Recognition of the UPF0215 protein Lokiarch_28550 by a helical minibinder

The target is the UPF0215 protein Lokiarch_28550, and the sequence used here may represent one domain of it. Its binding site spans helices, strands and the loops between them, with exposed hydrophobic side chains set among charged and polar ones.

Target sequence: MKDHPITIGFDDAAFNLKSKVRNTHLIGVVCQGIRMVNVVQADIEIDGNDATEKLIGLVKQNEEHVQYILTHTITFGGFNFIDLERIFNEVKKPIIAVNDREVNIEAVSNALIKSFPKSYKNKLQHVINSGNLYKTDIKTAGGISNIYFHSKGIEINEVELLLKKVCIDSKLPECVRLAHLIGRM

Starting sequence of the 92-residue binder: GLTPKEYLESLLEEKRQAKAYGKALKRVLEKIARQAQQKAKDSGGSETWADDLQDYQEMAQIVKNYIARNKRFMRALNRRIRRAKRVYAASQ

This is the structural model for those sequences.
């Protein structure tokens, strides 16, 4: 692994549940190591099913240089889940969805069936396709803490090495942290 | 690098997590079945029941496929654990 891996980090922009606007932005930040070198975005539908396709499109805009895809969870624009397995299969790049907490798929399943009784199948399939949630410890400026992740196309020990290089001041990889900050503007 | 002991411990933790994940998938499957039954009671057998049954069957099959994939993953993981135990023993 390079000393300064080239990553793309994703988060969604803030959105107002009281608004009639049914879209938000998917924000992508390309970093060389921890240094931001590009920002990309696309529109996604709140509680929609288009985040996977939009994310793939943004990765392809930077395909030759990006080595790793990092996301803030699999959840975008509410219940618009990304399909990690499909993303990996289409772009052939490692993808890591990072969580600061353990995720209970039974609880997520219950919420989807209750909230979307006619359309939960696609959303739940994306959750299940993310697979096992791995736990590791990471040392940041604030000490040692737990981080959780799903991954495709990368061995667990290699994920741990990557996170050591790109998680500096928080549990979030720097490219994801920057995407989060930009999405709040 | 991990030491042989640290590598073995990481695989054993991965196994615990995969086992718990498999159990959670089985509970998801059971929940889908219970929700289908509750919806049938609430609807009184209305015209939408055939669509709901199809939805249940499709989602149940997806969950069953992932349970099977997790079993295959677990078998491969058990082989890795056996190799890691031999490497650790040789390092003592």
């Amino acid at each position: 692994m390079k000393d300064h891996p080239i990553t793309i980090g994703f988060d969604d922009a803030a959105f107002n549940l009281k608004s009639k606007v049914r879209n938000t932005h998917l924000i992508g930040v390309v970093c060389q190591g921890i240094r931001m070198v590009n920002v990309v975005q696309a529109d996604i539908e709140i509680d929609g099913n288009d985040a996977t396709e939009k994310l793939i499109g943004l990765v392809k805009q930077n395909e030759e240089h990006v080595q790793y895809i990092l996301t803030h969870t699999i959840t975008f624009g509410g219940f618009n889940f990304i399909d990690l397995e499909r993303i990996f299969n289409e772009v052939k790049k490692p993808i890591i969805a990072v969580n600061d907490r353990e995720v209970n798929i039974e609880a997520v399943s219950n919420a989807l069936i209750k909230s979307f009784p006619k359309s939960y199948k696609n959303k739940l399939q994306h959750v299940i396709n993310s697979g096992n949630l791995y736990k590791t410890d990471i040392k940041t400026a604030g000490g040692i803490s737990n981080i959780y992740f799903h991954s495709k196309g990368i061995e667990i020990n290699e994920v741990e090495l990557l996170l050591k290089k790109v998680c500096i001041d928080s549990k979030l990889p720097e490219c994801v942290r920057l995407a989060h900050l930009i999405g709040r503007m | 690098g991990l030491t042989p002991k640290e590598y073995l411990e990481s695989l054993l933790e991965e196994k615990r997590q995969a086992k718990a994940y498999g159990k959670a998938l089985k509970r998801v499957l059971e929940k889908i079945a219970r929700q289908a039954q509750q919806k049938a009671k609430d609807s009184g057998g209305s015209e939408t029941w055939a669509d709901d049954l199809q939805d249940y069957q499709e989602m149940a099959q997806i969950v069953k496929n992932y349970i099977a994939r997790n079993k295959r993953f677990m078998r491969a993981l058990n082989r890795r654990i056996r190799r890691a135990k031999r490497v650790y023993a040789a390092s003592q």

The binder initially meets the site with two helices. On the first, Glu14 and Gln17 lie against target Tyr134 and Lys135, while Tyr21, Leu25 and Val28 cover the area around target Ile105 and Ile128. On the second, Asp55 and Glu58 pair with target Lys121, and Met59, Ile62 and Tyr66 follow the target helix that bears it.

All structures and changes in binding described here come from computation, and none has been checked by measurement. Each round edits the binder and compares the result with the parent, the best design up to that point.

In round 1, Leu25Met is predicted to reduce affinity for the target. Leu25, on the first helix, rests against target Ile128, but the variant cannot be placed on the target with confidence, so its contacts are unknown. Methionine is similarly hydrophobic but more flexible, which may matter in this parent. The edit is dropped.

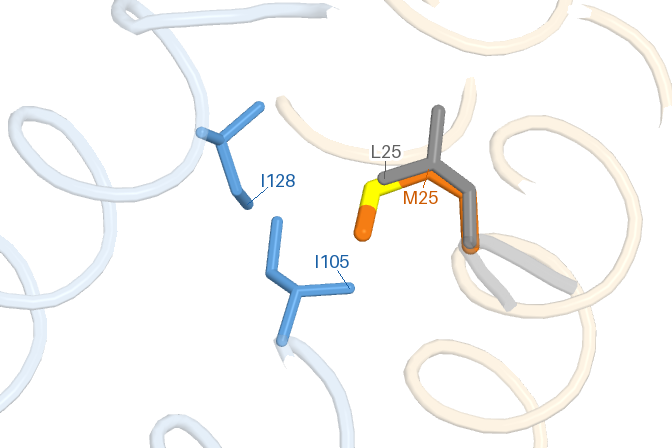
Leu25Met beside target Ile105 and Ile128, with the old side chain in gray, the new one in orange and target residues in blue. Only one of the repeated predictions is pictured each time, with dashes for its possible hydrogen bonds; the description keeps to bonds found in a majority of the models.

Should the binder carry Ala24Gly, Gln35Ala and Met59Glu, as in round 2, its predicted affinity falls. In the parent, Ala24 grazes target Ile105, Gln35 touches target Ile113, and Met59 lies across target Lys121, Leu124 and Gln125. No reliable complex emerges for the variant. Glycine can loosen a helix, alanine shortens the reach of position 35, and glutamate puts charge beside a leucine, but these effects cannot be separated. None of the edits is kept.

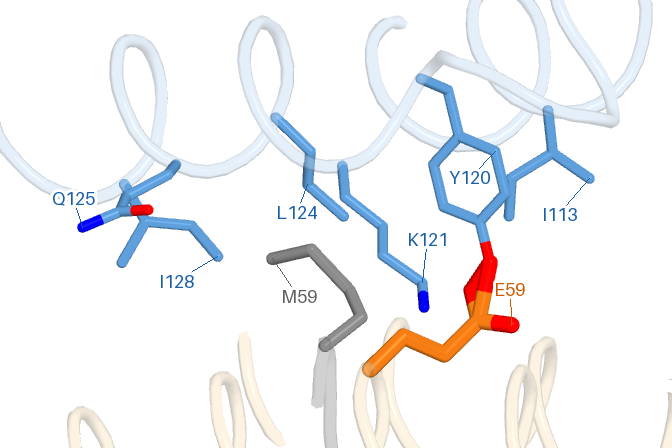
Met59Glu with target residues including Lys121, Leu124 and Gln125.

The Ile62Thr variant of round 3 loses affinity in the model. Ile62, on the second helix, leans on target Gln125. Threonine is smaller and more polar, so it plausibly covers this surface less well, although the variant's placement is too uncertain to show it. Isoleucine stays.

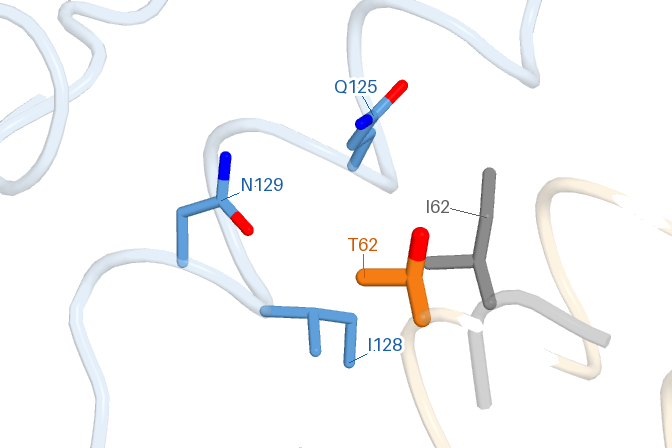
Ile62Thr near target Gln125, Ile128 and Asn129.

In round 4, Tyr21Gln is predicted to weaken binding. The binder's tyrosine hydrogen-bonds to the backbone of target Ile128 and lies against the target loop at Gly131 and Asn132. The variant has no dependable binding geometry. Glutamine can form hydrogen bonds but lacks a broad ring, which may be what this surface needs. The parent is unchanged.

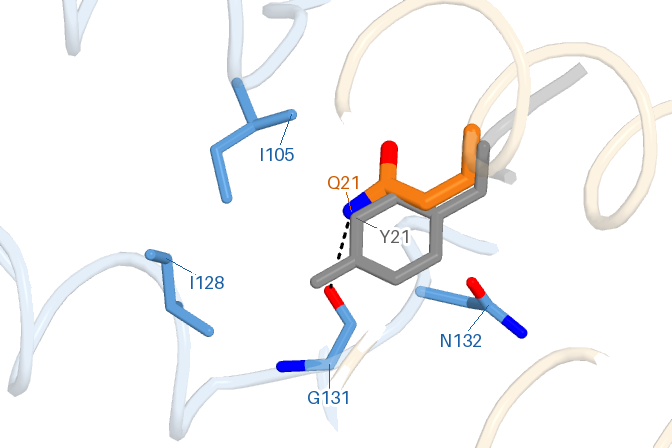
Tyr21Gln among target Ile105, Ile128, Gly131 and Asn132.

With Ala18Asp in round 5, computed affinity rises sharply. Ala18, on the first helix, only brushes target Asn132, whereas aspartate hydrogen-bonds to target Asn132 and Tyr134 and packs against the tyrosine. Elsewhere, binder Glu14 reaches target Ile156, Gln17 makes a backbone hydrogen bond with target Asn132, and Arg80 pairs with target Glu155, while Tyr21 loses its bond to target Ile128. A short hydrogen-bond acceptor seems to help seat this parent against the target's polar groups. The variant becomes the parent.

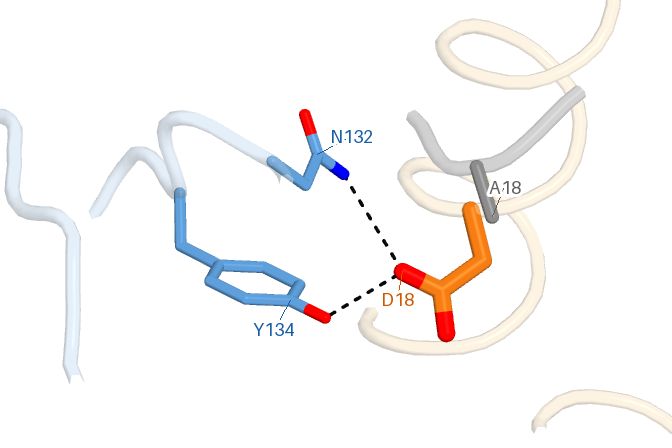
Ala18Asp beside target Asn132 and Tyr134.

The Leu25Arg variant of round 6 suffers a large predicted loss of affinity. Leu25 now makes only glancing contact with target Ile105, and with arginine no trustworthy complex is obtained. A long, charged side chain is probably hard to accommodate in these hydrophobic surroundings. Leucine is retained.

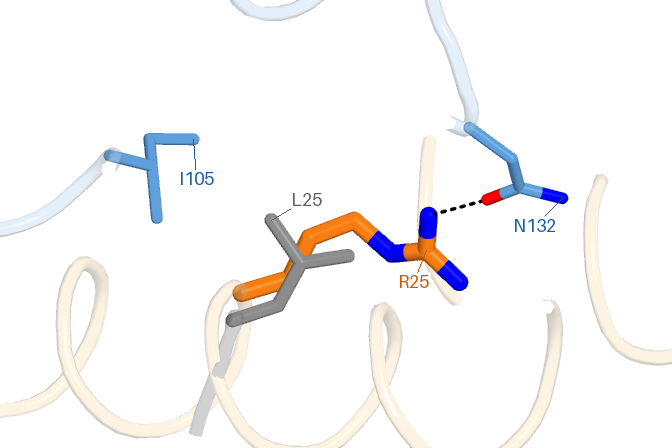
Leu25Arg near target Ile105 and Asn132.

In round 7, Leu2Pro is predicted to enhance affinity. The position lies in a loop at the binder's amino terminus, and both residues merely skim target Asn157, so the contacts do not explain the gain. Proline may steady the backbone leading into the first helix. The edit is carried forward.

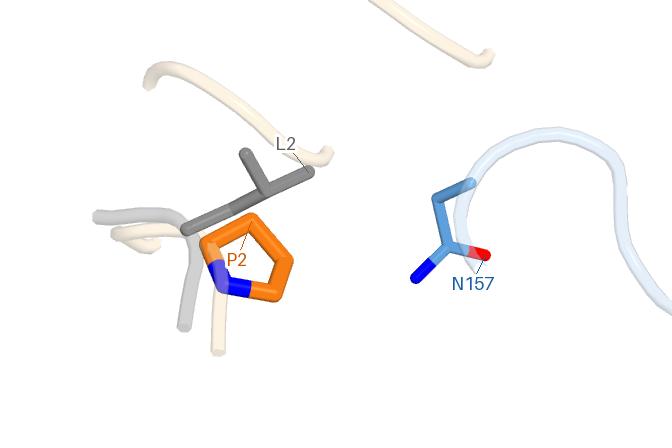
Leu2Pro near target Asn157.

Should the binder carry Tyr7Arg, Glu14Asp and Phe73Trp, as in round 8, its expected affinity falls steeply. Tyr7 hydrogen-bonds to target Glu155 and touches target Asn157, while the arginine finds no lasting partner. Glu14 packs against target Tyr134 and Ile156, but the shorter aspartate scarcely reaches the isoleucine. Either ring at position 73 just grazes target Tyr134. Binder Tyr21 regains its bond to the backbone of target Ile128. Thinner contact along the first helix may account for the loss, though no single edit can be blamed. All are discarded.

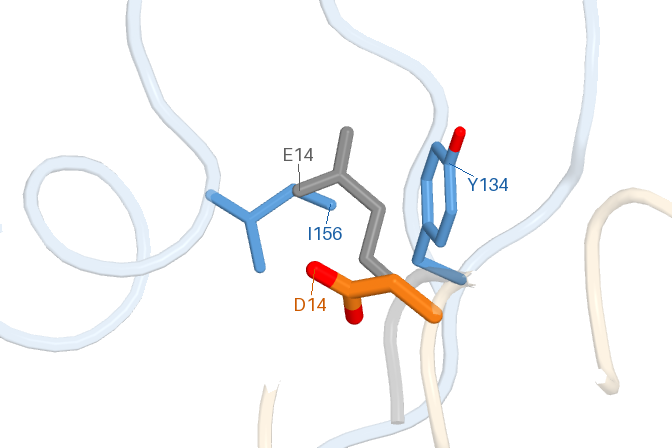
Glu14Asp beside target Tyr134 and Ile156.

The Arg27Lys variant of round 9 roughly keeps its modelled affinity. Arg27, on the first helix, forms a salt bridge with target Glu106. The lysine hardly touches that glutamate, but binder Lys31, a turn away, takes over the pairing, which may compensate. Contacts from binder Asp52 to target Lys118 and from binder Tyr56 to target Tyr120 also lapse. The parent stands.

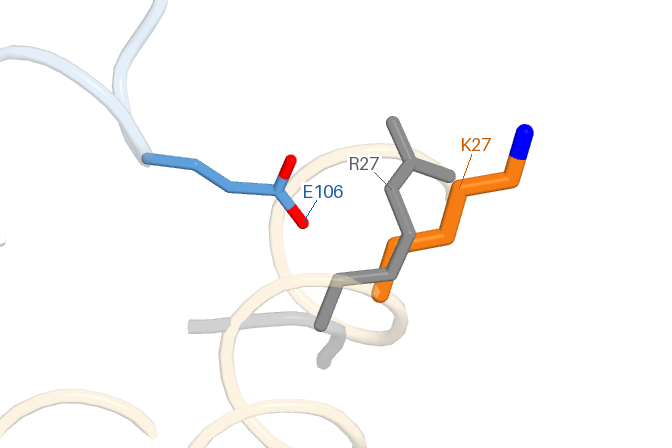
Arg27Lys beside target Glu106.

In round 10, Pro2Leu, Asp18Ala and Glu30Lys together are predicted to reduce affinity greatly. The variant has no well-defined position on the target. It gives up the proline near target Asn157 and the aspartate that bonds to target Asn132 and Tyr134, and it reverses a charge that has no steady target partner. Undoing two earlier gains is a likely cause, but a role for Glu30Lys cannot be excluded. The set is rejected.

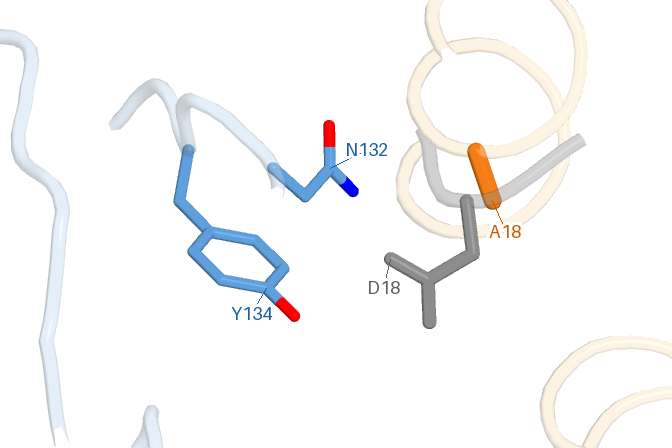
Asp18Ala beside target Asn132 and Tyr134.

With Asp18Tyr in round 11, computed affinity drops sharply. The aspartate's hydrogen bonds to target Asn132 and Tyr134 give way to a complex too uncertain to interpret. Besides removing the carboxylate, the edit introduces a large ring that may crowd these target residues. Aspartate remains.

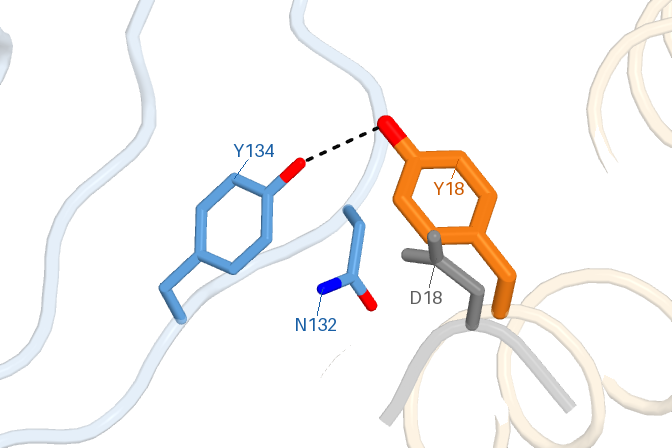
Asp18Tyr beside target Asn132 and Tyr134.

The Asn70Gln variant of round 12 makes a large predicted gain in affinity. Neither amide at this second-helix position contacts the target consistently, so the benefit appears indirect, perhaps because glutamine suits a helix better than asparagine does. Binder Tyr21 moves from target Gly131 onto Ile105, and binder Tyr7 and Asp18 add packing against target Glu155 and Asn132, respectively. Binder Gln17 loses its backbone bond with target Asn132, and Arg27 its salt bridge with target Glu106. This variant becomes the parent.

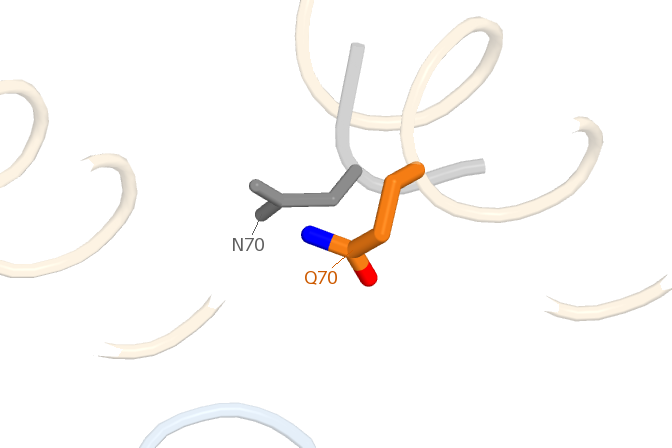
Asn70Gln on the binder, with no target residue close enough to be drawn.

In round 13, Leu25Met is predicted to preserve affinity. Leucine and methionine both rest on target Ile105, although binder Asp18 loses its packing against target Asn132. The contrast with round 1 suggests that tolerance of methionine depends on how the rest of the binder is seated. The parent is kept.

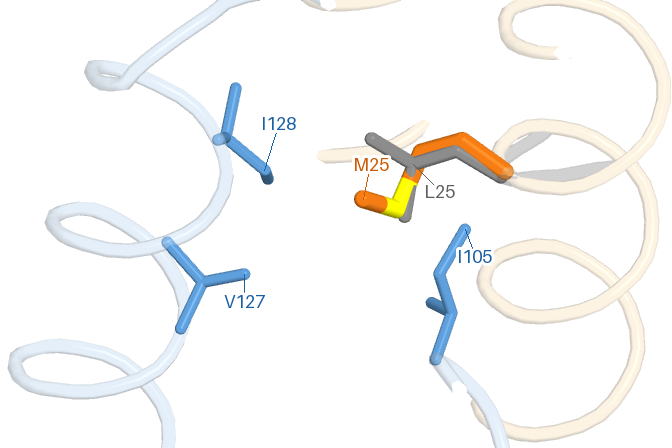
Leu25Met near target Ile105, Val127 and Ile128.

Should the binder carry Asp18Ala, Ala24Lys and Leu25Met, as in round 14, its predicted affinity rises. Ala18 gives up the hydrogen bonds to target Asn132 and Tyr134 and only brushes them. Lys24 packs against target Ile105, where alanine had no steady contact, presumably using the hydrocarbon part of its side chain. Met25 stays on that isoleucine. Meanwhile, binder Gln70 hydrogen-bonds to target Asn132, and Arg69 meets target Ile128. These additions may offset the missing aspartate. Leu25Met alone made little difference, but the gain cannot be assigned to one edit, and all three are carried forward.

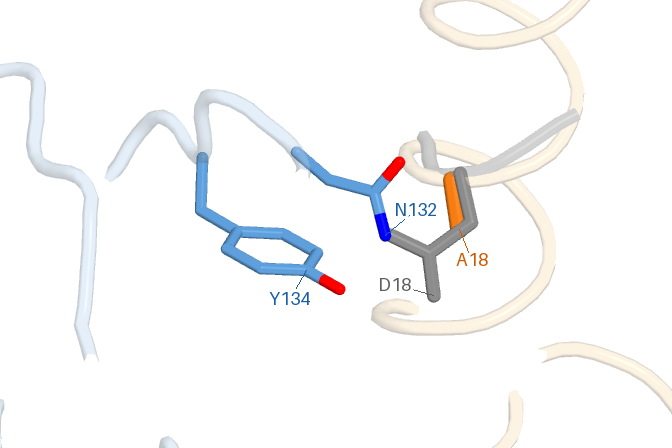
Asp18Ala shown with target Asn132 and Tyr134.

The Tyr7Arg variant of round 15 holds about the same affinity in the model. Tyrosine hydrogen-bonds to target Glu155 and packs against it and target Asn157, whereas arginine forms a salt bridge with the glutamate. The exchange seems even, so this edit, also part of round 8, is tolerated at least in the present parent. Tyrosine stays.

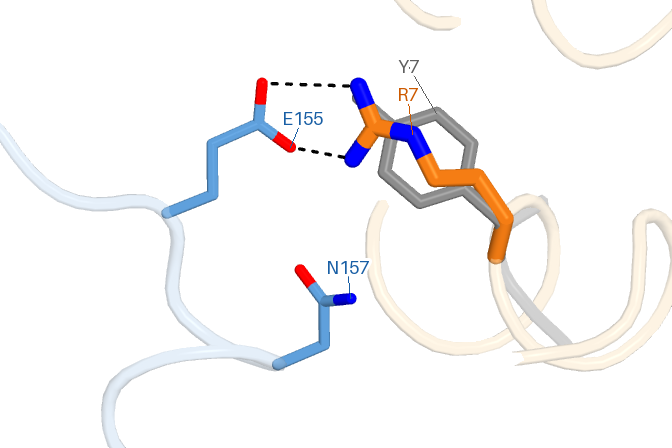
Tyr7Arg beside target Glu155 and Asn157.

In round 16, Ser10Ala is predicted to leave affinity essentially unchanged. Ser10, on the first helix, skims target Ile156 and Asn157, and alanine makes no persistent contact. So light a touch probably contributes little. The edit is not adopted.

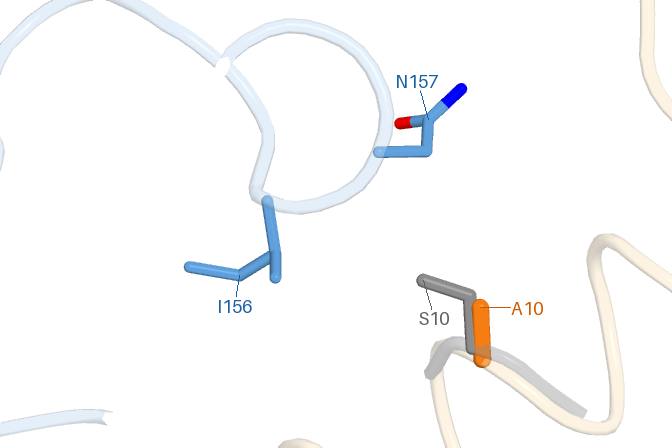
Ser10Ala near target Ile156 and Asn157.

With Arg69Lys in round 17, expected affinity holds roughly steady. Arg69, on the second helix, pairs with target Glu85, packs against target Ile128 and hydrogen-bonds to the backbone of target Asn129, but lies near the like charge of target Lys152. Lysine keeps the salt bridge and a hydrogen bond to Asn129, while shedding both the packing and the close approach of like charges. These changes may cancel, and arginine is retained.

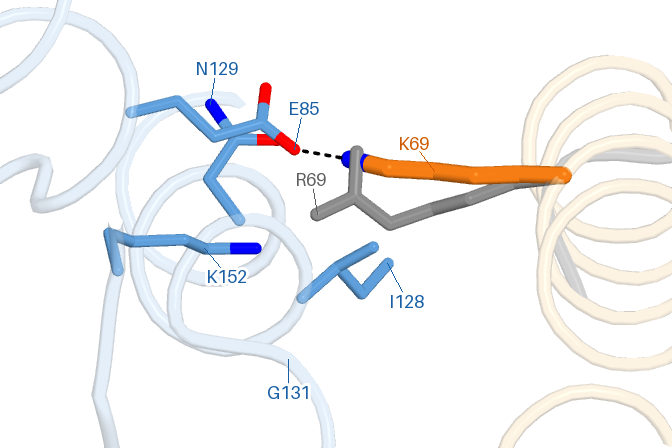
Arg69Lys among target Glu85, Ile128, Asn129, Gly131 and Lys152.

The best design overall is that of round 14. It differs from the start by Leu2Pro, Ala24Lys, Leu25Met and Asn70Gln, with position 18 back at alanine. Its modelled interface is well defined, and it is predicted to bind far better than the starting design.

Final binder sequence: GPTPKEYLESLLEEKRQAKAYGKKMKRVLEKIARQAQQKAKDSGGSETWADDLQDYQEMAQIVKNYIARQKRFMRALNRRIRRAKRVYAASQ

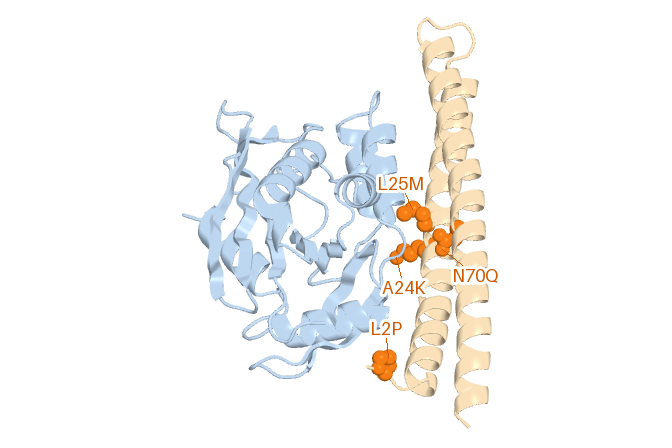
The final complex, with the target in pale blue, the binder in pale orange and side chains that differ from the start as orange spheres.

For this target, the predictions favor broad nonpolar cover of its exposed hydrophobic residues. Binder Tyr21, Lys24, Met25 and Val28 gather around target Ile105, while Leu29, Ile32, Met59 and Tyr66 cover target Ile113, Tyr120, Leu124 and Ile128 between them. Position 21 appears to need its ring, position 25 leucine or, in the later parents, methionine, and position 62 a hydrophobic side chain against the target helix. Several of these contacts are seen in the model without being tested individually.

Around that patch, the favored designs match the target's polar groups. Acidic binder residues 55 and 58 face target Lys121, and basic residues 31, 69 and 80 face target Glu106, Glu85 and Glu155, respectively. Either arginine or lysine serves at 69, and either tyrosine or arginine at 7. Binder Glu14 and Gln17 hold the target strand at Tyr134 and Lys135, and target Asn132 finds a hydrogen-bond partner in Asp18 or Gln70. Proline at 2 and glutamine at 70 are also favored, apparently at first for indirect reasons. The predictions argue against arginine at 25, glutamine at 21, threonine at 62 and a bulky tyrosine at 18, and they suggest retesting an edit once its surroundings have changed.